# Pairing a minibinder with a PAS domain strand

An exposed β-strand poses an awkward chemical problem. Its backbone offers hydrogen bonds to almost any partner strand, so recognition must come from side chains, and here those have to suit a patchwork of greasy, polar and charged surface. The target was a PAS fold-4 domain-containing protein from Rhodospirillales, and the binder a 71-residue miniprotein. All structures and binding outcomes described here were computed, not measured.

Target sequence: MSPEATRFAQACLALRNEGLLRKAAFRAENLPVDLLPNVAILDWAPPENLRVRLAGTALCTSYGRDITGLDVLDLPSGLPPEHNRDALMQALRTPDLTAHLVSFQHGGMTVAYERLAHPLVDTEGTARWLAVWVKLRPGLTRTVFMGLVGED

Starting binder: MRRPRGAGVEINEYELDDGDYVFEVTFYLPDENERIYELYDAMLRAMERNSRFDRRRFRRALDRLYRRYLR

The two are predicted to dock like this:
């Protein structure tokens, strides 16, 4: 894993109590500050969807807009929207860390990114949020994501 | 929904509307098998180094990496 991805994973695992990561523990003060621009929290939208609760500045810049409040079906990811939604729902239902590597070609360019995710639980231990960290790999540009948005 | 046979690594491939394709590799972590982290790094490097690639050649490269590290 990249050094940033490793630090995100380590932070999530260190903040867990009895194998659970509580939403109250997942706070900016408890995370390496350099990770925050690439962090988002997604709300569970029952039964099978998620919406952006908050998103770091680098993620919003990558999309060319504030993405807060958007349904994940409306977020470009390189994947078909339903597959992206299903992968995030699977991550929400996985009681540990998940990591995704995504690669696709668009306009003759290779696009790749890392996404790490960990569910966040309420006081009763029910997963109701998903913490994510997303980083585009070197050689990718914001223009590639902007092109995907513009076509939609 | 982990694969019954895999060590918690899943390779998926999707065709898009315009005939382009997407590769998605999912890792279930943490894993006590240190080789899963080596596989992650190898696949990430493979994705970063391919400026243009044949879909079938790239899928075979991912499958070879999977077998090398998790067999």
């Amino acid at each position: 894993m990249s050094p940033e991805a490793t630090r995100f994973a380590q932070a999530c695992l260190a903040l867990r109590n009895e194998g659970l990561l509580r939403k109250a523990a997942f706070r900016a003060e408890n995370l390496p500050v350099d990770l925050l621009p690439n962090v988002a929290i997604l709300d569970w939208a029952p039964p099978e969807n998620l919406r952006v609760r908050l998103a770091g500045t680098a993620l919003c810049t990558s999309y060319g807009r504030d993405i807060t409040g958007l349904d994940v079906l409306d977020l470009p990811s390189g994947l078909p929207p339903e597959h992206n939604r299903d992968a995030l729902m699977q991550a929400l239902r996985t009681p540990d860390l998940t990591a995704h590597l995504v690669s696709f070609q668009h306009g003759g360019m290779t696009v790749a990114y890392e996404r790490l995710a960990h569910p966040l639980v309420d006081t009763e231990g029910t997963a109701r949020w998903l913490a994510v960290w997303v980083k585009l790999r070197p050689g990718l540009t914001r223009t590639v994501f902007m092109g995907l948005v513009g076509e939609d | 929904m982990r694969r019954p046979r895999g060590a918690g690594v899943e390779i998926n491939e999707y065709e898009l509307d315009d005939g382009d394709y997407v590769f998605e590799v999912t890792f279930y972590l943490p894993d006590e098998n240190e080789r899963i982290y080596e596989l992650y790094d190898a696949m990430l490097r493979a994705m970063e180094r391919n400026s243009r690639f044949d879909r079938r050649r790239f899928r075979r490269a991912l499958d070879r990496l999977y077998r090398r590290y998790l067999r």

In the starting model, the binder's second strand paired with target L97 through S103. Its first strand lay against target L79, P80 and H83, while its first helix covered target M1, L101, E114 and R137. Each trial was compared with the parent, the best design up to that point.

## Trial 1: M1H/F27T

Against the parent, M1H/F27T sharply lowered predicted affinity. Binder M1, in the opening loop, had only grazed target Q90, whereas F27 on the second strand had rested against target A99 and L101. Threonine would cover much less of that nonpolar patch, but the variant could not be placed reliably, so its contacts are unknown.

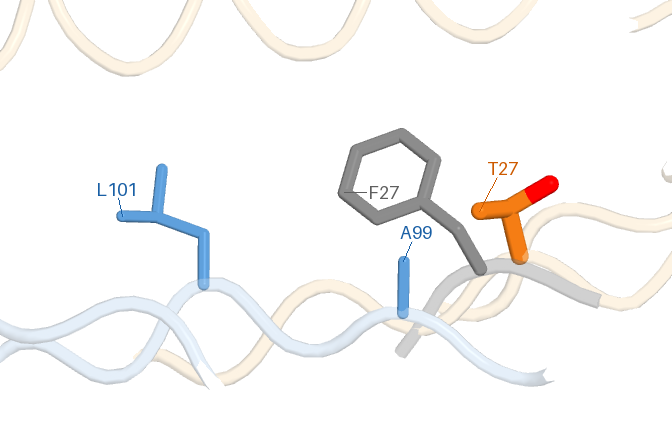
F27T beside target A99 and L101, with the old side chain gray, the new one orange and target residues blue. Only one of the repeated predictions is pictured each time, with dashes for its possible hydrogen bonds; the discussion ignores those that don't recur across predictions.

## Trial 2: F23L/Y40L

F23L/Y40L was a large downgrade to predicted binding. Strand position 23 kept its backbone hydrogen bond to target S103. On the helix, leucine at 40 still reached target M1 and A99 but lost tyrosine's contact with L101 and its hydrogen bond to E114. A shorter side chain without a hydroxyl plausibly suited this mixed surface poorly.

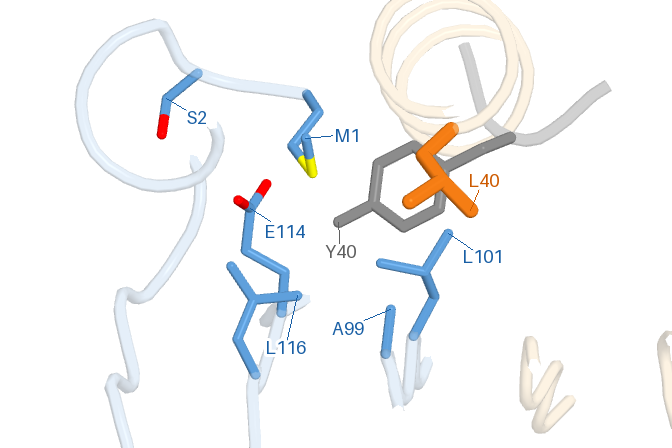
Y40L among target M1, A99, L101 and E114.

## Trial 3: L44S/E48H

For L44S/E48H, the computed result was a heavy loss relative to the parent. Helix residue L44 had spanned target L101, E114 and R137; serine touched only L101. Histidine at 48 stayed against R137 but lacked glutamate's negative charge, and the salt bridge disappeared. Either loss could have mattered.

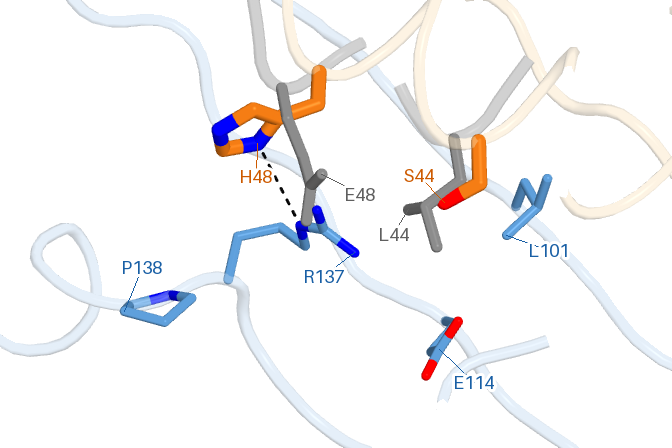
L44S and E48H near target L101, E114 and R137.

## Trial 4: Y21H/F27G

Y21H/F27G reduced predicted affinity far below the parent's. Both tyrosine and histidine at strand position 21 only brushed target S103 through Q105. Glycine at 27 preserved the backbone bond to target A99 but gave up the ring's cover of A99 and L101. Together with trial 1, this suggested a need for bulk at 27, although neither trial changed it alone.

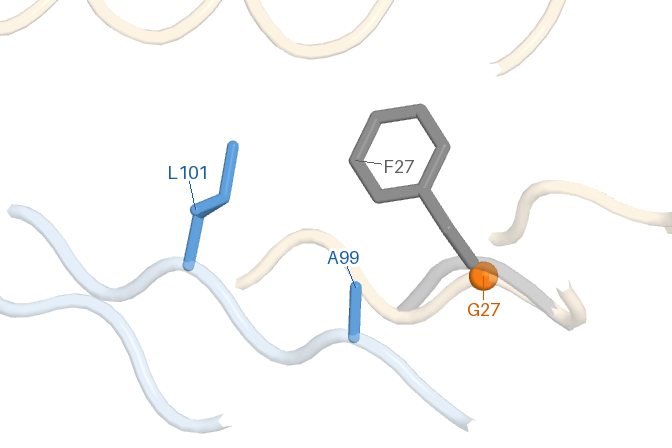
F27G opposite target A99 and L101.

## Trial 5: F23M/L44R

F23M/L44R amounted to a major downgrade in modelled binding. Methionine at 23 maintained the strand pairing. Arginine at 44 kept target L101 and reached target M1, but lost E114 and R137. Placing a positive charge near the target's own R137, where leucine had fitted, was probably unfavorable.

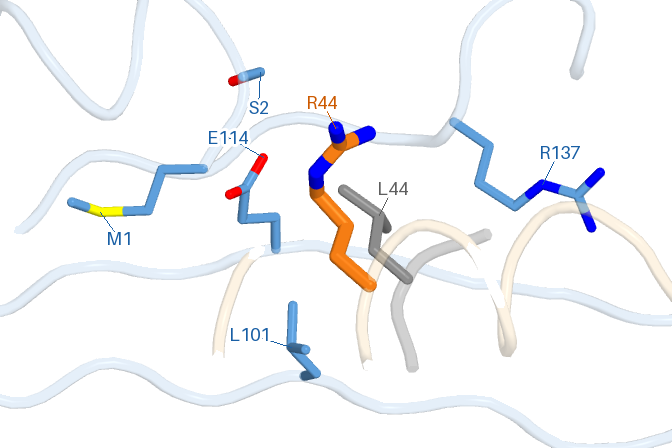
L44R among target M1, L101, E114 and R137.

## Trial 6: E24Y/Y37F

With E24Y/Y37F, predicted binding came out roughly level with the parent. Tyrosine at strand position 24 still met target L79, but lost glutamate's contact and hydrogen bond with H100. Phenylalanine at helix position 37 touched target M1 as tyrosine had. Neither that hydrogen bond nor the Y37 hydroxyl seemed indispensable.

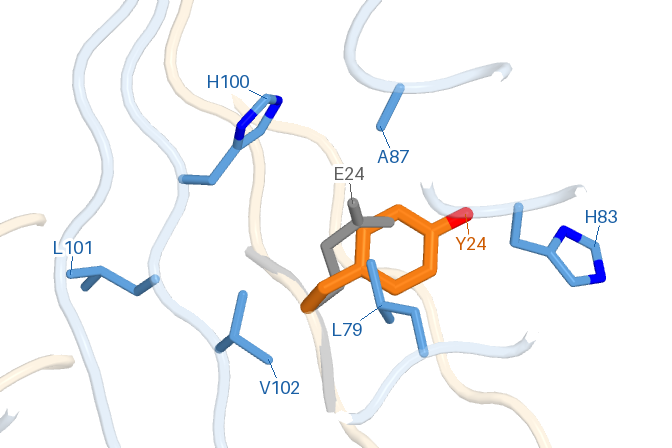
E24Y near target L79 and H100.

## Trial 7: Y28L/Y40F

Y28L/Y40F cut predicted affinity steeply. Strand residue Y28 had hydrogen-bonded to target Q90 and leaned on T94 and T98, whereas leucine made only glancing contact. Phenylalanine at 40 retained tyrosine's neighbors but could not hydrogen-bond to target E114. That bond had also vanished in trial 2, making it a reasonable suspect, though both variants carried a second swap.

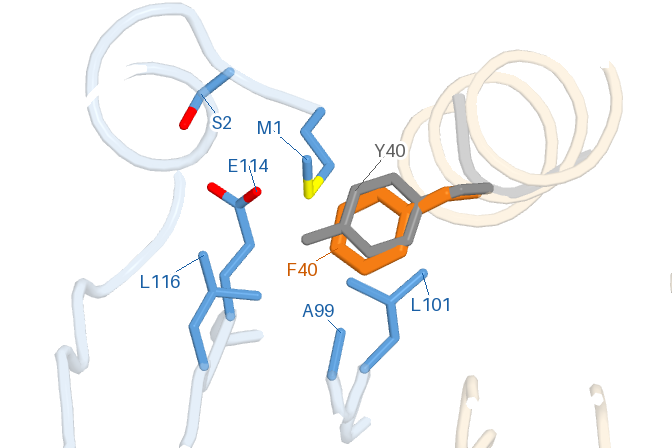
Y40F beside target M1, A99, L101 and E114.

## Trial 8: V22A/R52E

V22A/R52E was an upgrade to predicted binding and became the parent. Alanine at strand position 22 kept target F104 while releasing G78 and L79. Loop residue R52 had skimmed target Q105 and G108; glutamate made no lasting contact. Elsewhere, binder D20 settled against target Q105, and binder E24 formed a salt bridge with target R115. The smaller side chain may have let the strand reseat, but the charge reversal could also have contributed.

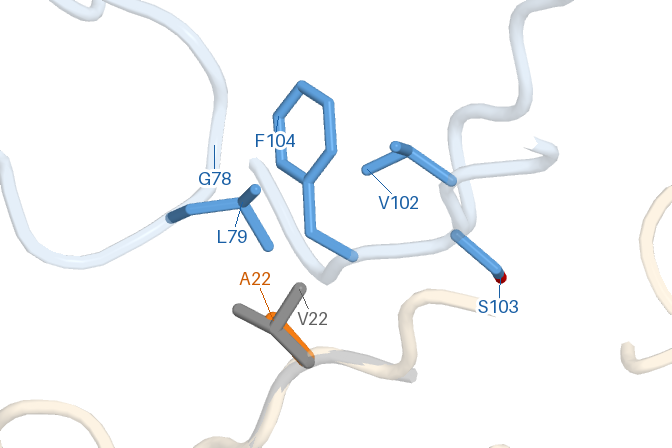
V22A near target G78, L79 and F104.

## Trial 9: F23I/L29M

The computed outcome for F23I/L29M was near parity with the new parent. Both strand positions kept their backbone bonds, to target S103 and L97 respectively. Methionine at 29 preserved leucine's side-chain contact with L97 and also reached target M1, without evident benefit. These hydrophobic replacements appeared to be tolerated.

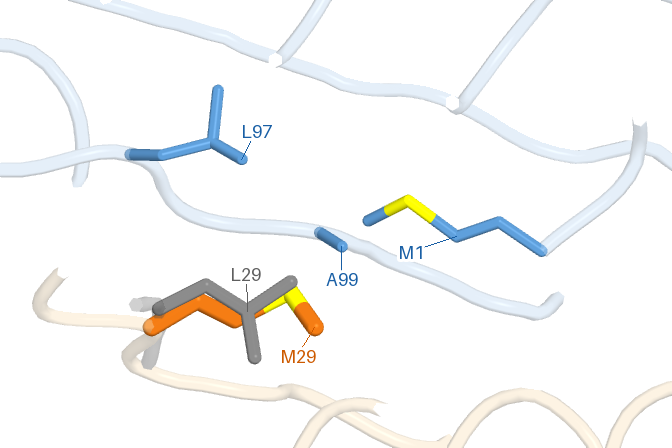
L29M beside target M1 and L97.

## Trial 10: Y21R/Y37F

Y21R/Y37F left predicted affinity far below the parent's. Arginine at 21 lay as loosely against target S103 through Q105 as tyrosine had, and position 37 still touched target M1. Elsewhere, the binder's A22 contact with target F104 and E24 salt bridge with target R115 disappeared. Since Y37F had been tolerated in trial 6, suspicion fell on Y21R, although its own contacts did not explain the drop.

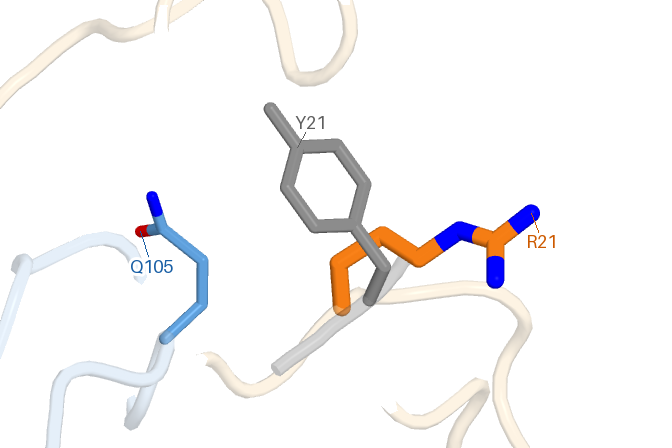
Y21R next to target Q105.

## Trial 11: E24L/F53K

E24L/F53K counted as an upgrade to modelled binding and was carried forward. Leucine at 24 gave up the salt bridge to target R115 but stayed against L79 and H100. Lysine at loop position 53 lost phenylalanine's contact with target Q105 and found no stable replacement. Leucine may have suited the L79 surface because it avoided partly burying a charge, though the two swaps were not separated.

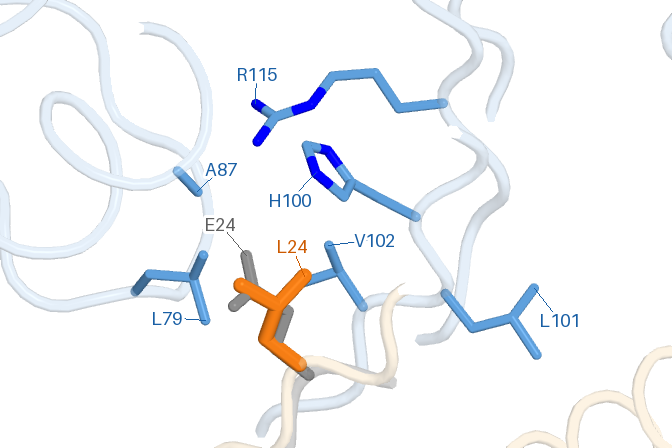
L24, replacing E24, near target L79, H100 and R115.

## Trial 12: F23I/L29V

For F23I/L29V, the prediction was a loss relative to the parent. Both backbone bonds survived, and valine at 29 touched target L97 and M1. However, binder P30 lost target L13, and binder M1 lost target R93. F23I had been tolerated alongside L29M in an earlier parent, so the shorter, β-branched valine was the likelier cause.

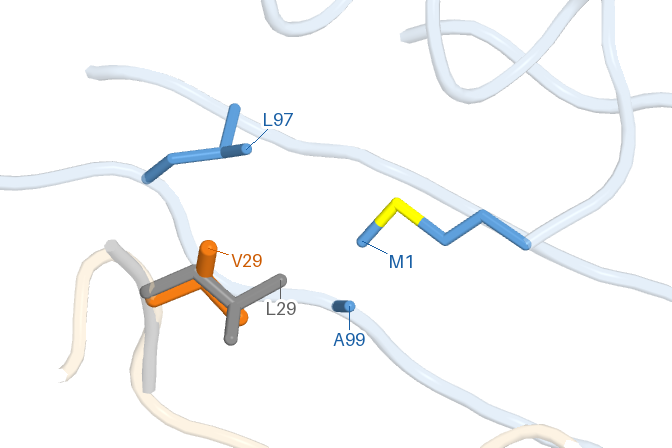
L29V beside target M1 and L97.

## Trial 13: Y37S/N50Q

Y37S/N50Q lowered predicted affinity from the parent's level. Neither tyrosine nor serine at 37 had a persistent target contact in this background. Glutamine at loop position 50 kept the backbone hydrogen bond to target T110 and added packing against it. These contacts offered no explanation, though binder P30 again lost target L13.

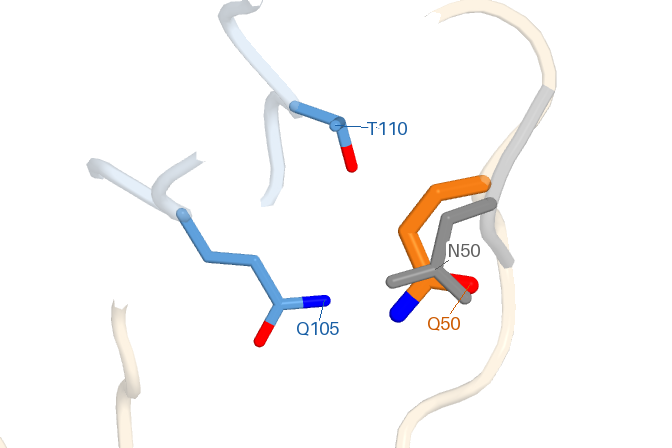
N50Q near target Q105 and T110.

## Trial 14: R2K/L44I

R2K/L44I was essentially neutral for predicted binding. Loop position 2, previously unengaged, gained a backbone hydrogen bond with target R93. Isoleucine at 44 lost target E114 but held L101 and R137. Set beside the serine and arginine variants, this suggested that 44 wanted a medium-sized hydrophobic side chain.

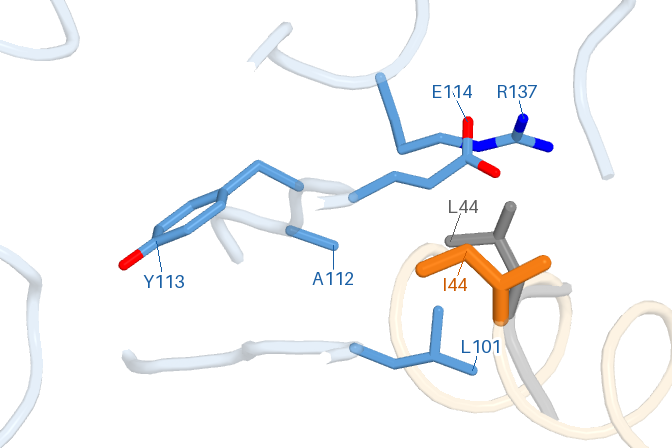
L44I among target L101, E114 and R137.

## Trial 15: Y14I/M43A

The modelled result for Y14I/M43A was a severe loss against the parent. On the first strand, isoleucine at 14 kept target P80 and H83 but lost L79. Helix position 43 only grazed target L101 before and after. The binder shifted, perhaps because tyrosine's broad ring had steadied it, or because shrinking M43 disturbed its own packing.

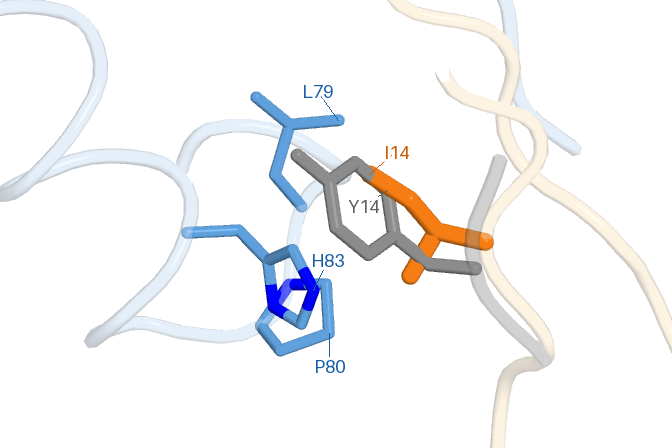
Y14I against target L79, P80 and H83.

## Trial 16: M1V/Y14S

M1V/Y14S greatly reduced predicted affinity. In the parent, binder M1 lay along target R93, T94 and P95, and Y14 covered target L79, P80 and H83. Neither smaller replacement held a contact, and the binder adopted a different pose. Both side chains may have served as anchors.

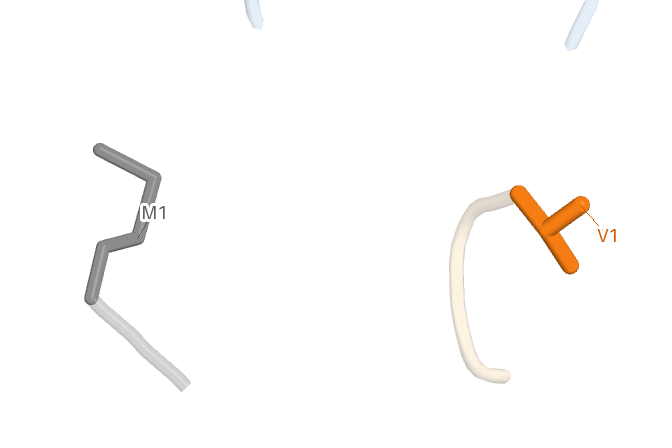
M1V, with the old binder laid onto the new pose and no target residue close enough to draw.

## Trial 17: F23M/Y28H

F23M/Y28H proved about neutral for computed binding. Methionine at 23 kept the backbone bond to target S103, and histidine at 28 loosened the contact with target T94. Y28 no longer hydrogen-bonded to target Q90 in this parent, so there may have been little to lose. The tolerance of F23M also pointed toward L44R as the problem in trial 5.

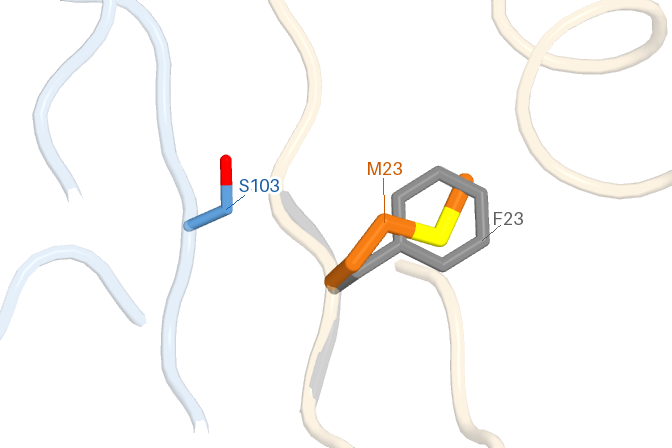
F23M opposite target S103.

## Trial 18: F23S/L24V

Predicted binding of F23S/L24V registered a loss relative to the parent, even though serine at 23 added a hydrogen bond to target S103. Valine at 24 kept target H100 but traded L79 for V102. Losing L79 may have been costly, as may removing hydrophobic bulk at 23 that could support the binder's fold.

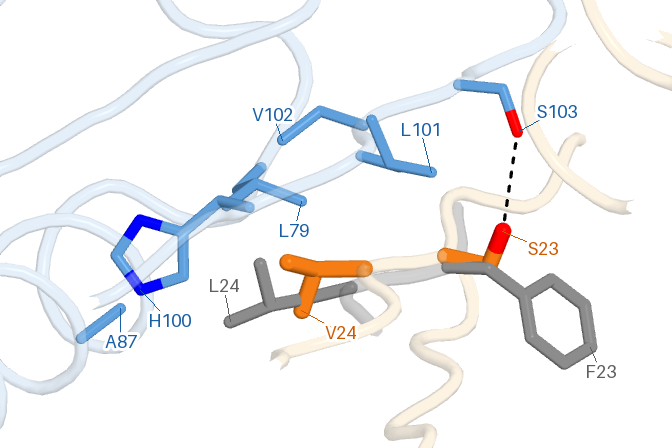
L24V and F23S near target L79, H100, V102 and S103.

## Trial 19: M1T/M47S

M1T/M47S brought predicted affinity far below the parent's. Threonine at 1 lost the contacts with target R93 through P95, and serine at helix position 47 lost target L101 and S103. The pose shifted. Small polar side chains apparently could not replace the methionines' long nonpolar reach, though the blame could not be divided.

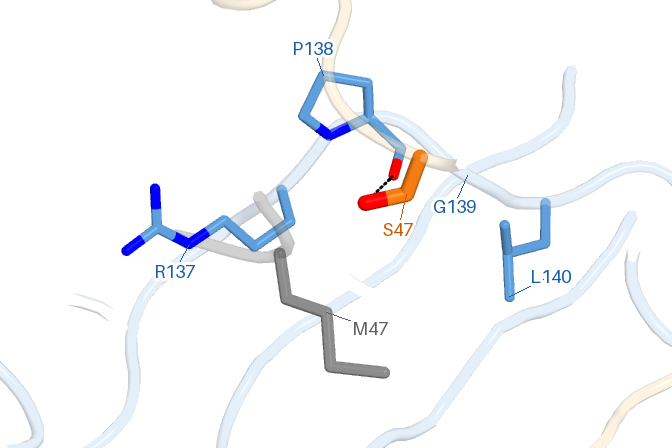
M47S near target R137 through L140, with the old binder laid onto the new pose.

## What this target wants from a binder

The best design came from trial 11 and carried V22A/E24L/R52E/F53K. It was predicted to bind far better than the start, with a confidently modelled interface.

Final binder: MRRPRGAGVEINEYELDDGDYAFLVTFYLPDENERIYELYDAMLRAMERNSEKDRRRFRRALDRLYRRYLR

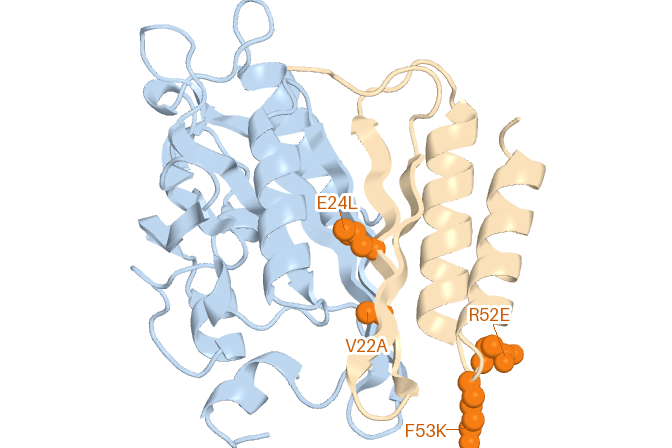
The final complex, with the target pale blue, the binder pale orange and side chains changed from the start as orange spheres.

Because swaps came in pairs, preferences at individual positions remain inferences. The predictions favored a paired strand, with binder 23, 25, 27 and 29 bonding through their backbones to target S103, L101, A99 and L97. Along it, they favored alanine at 22, a sizeable hydrophobe at 23, leucine at 24 against target L79 and H100, phenylalanine at 27, and leucine or methionine at 29. Tyrosine was best retained at 14 and 21, and methionine at binder position 1.

On the helix, they favored covering target L101 with Y40, leucine or isoleucine at 44, and M47, while keeping the Y40 hydrogen bond to target E114 and the E48 salt bridge to target R137. Loop positions 52 and 53 needed no direct contact. The changes to avoid were shrinking the side chains around target L101, placing a positive charge at 44, and giving up the Y14 ring over target L79, P80 and H83.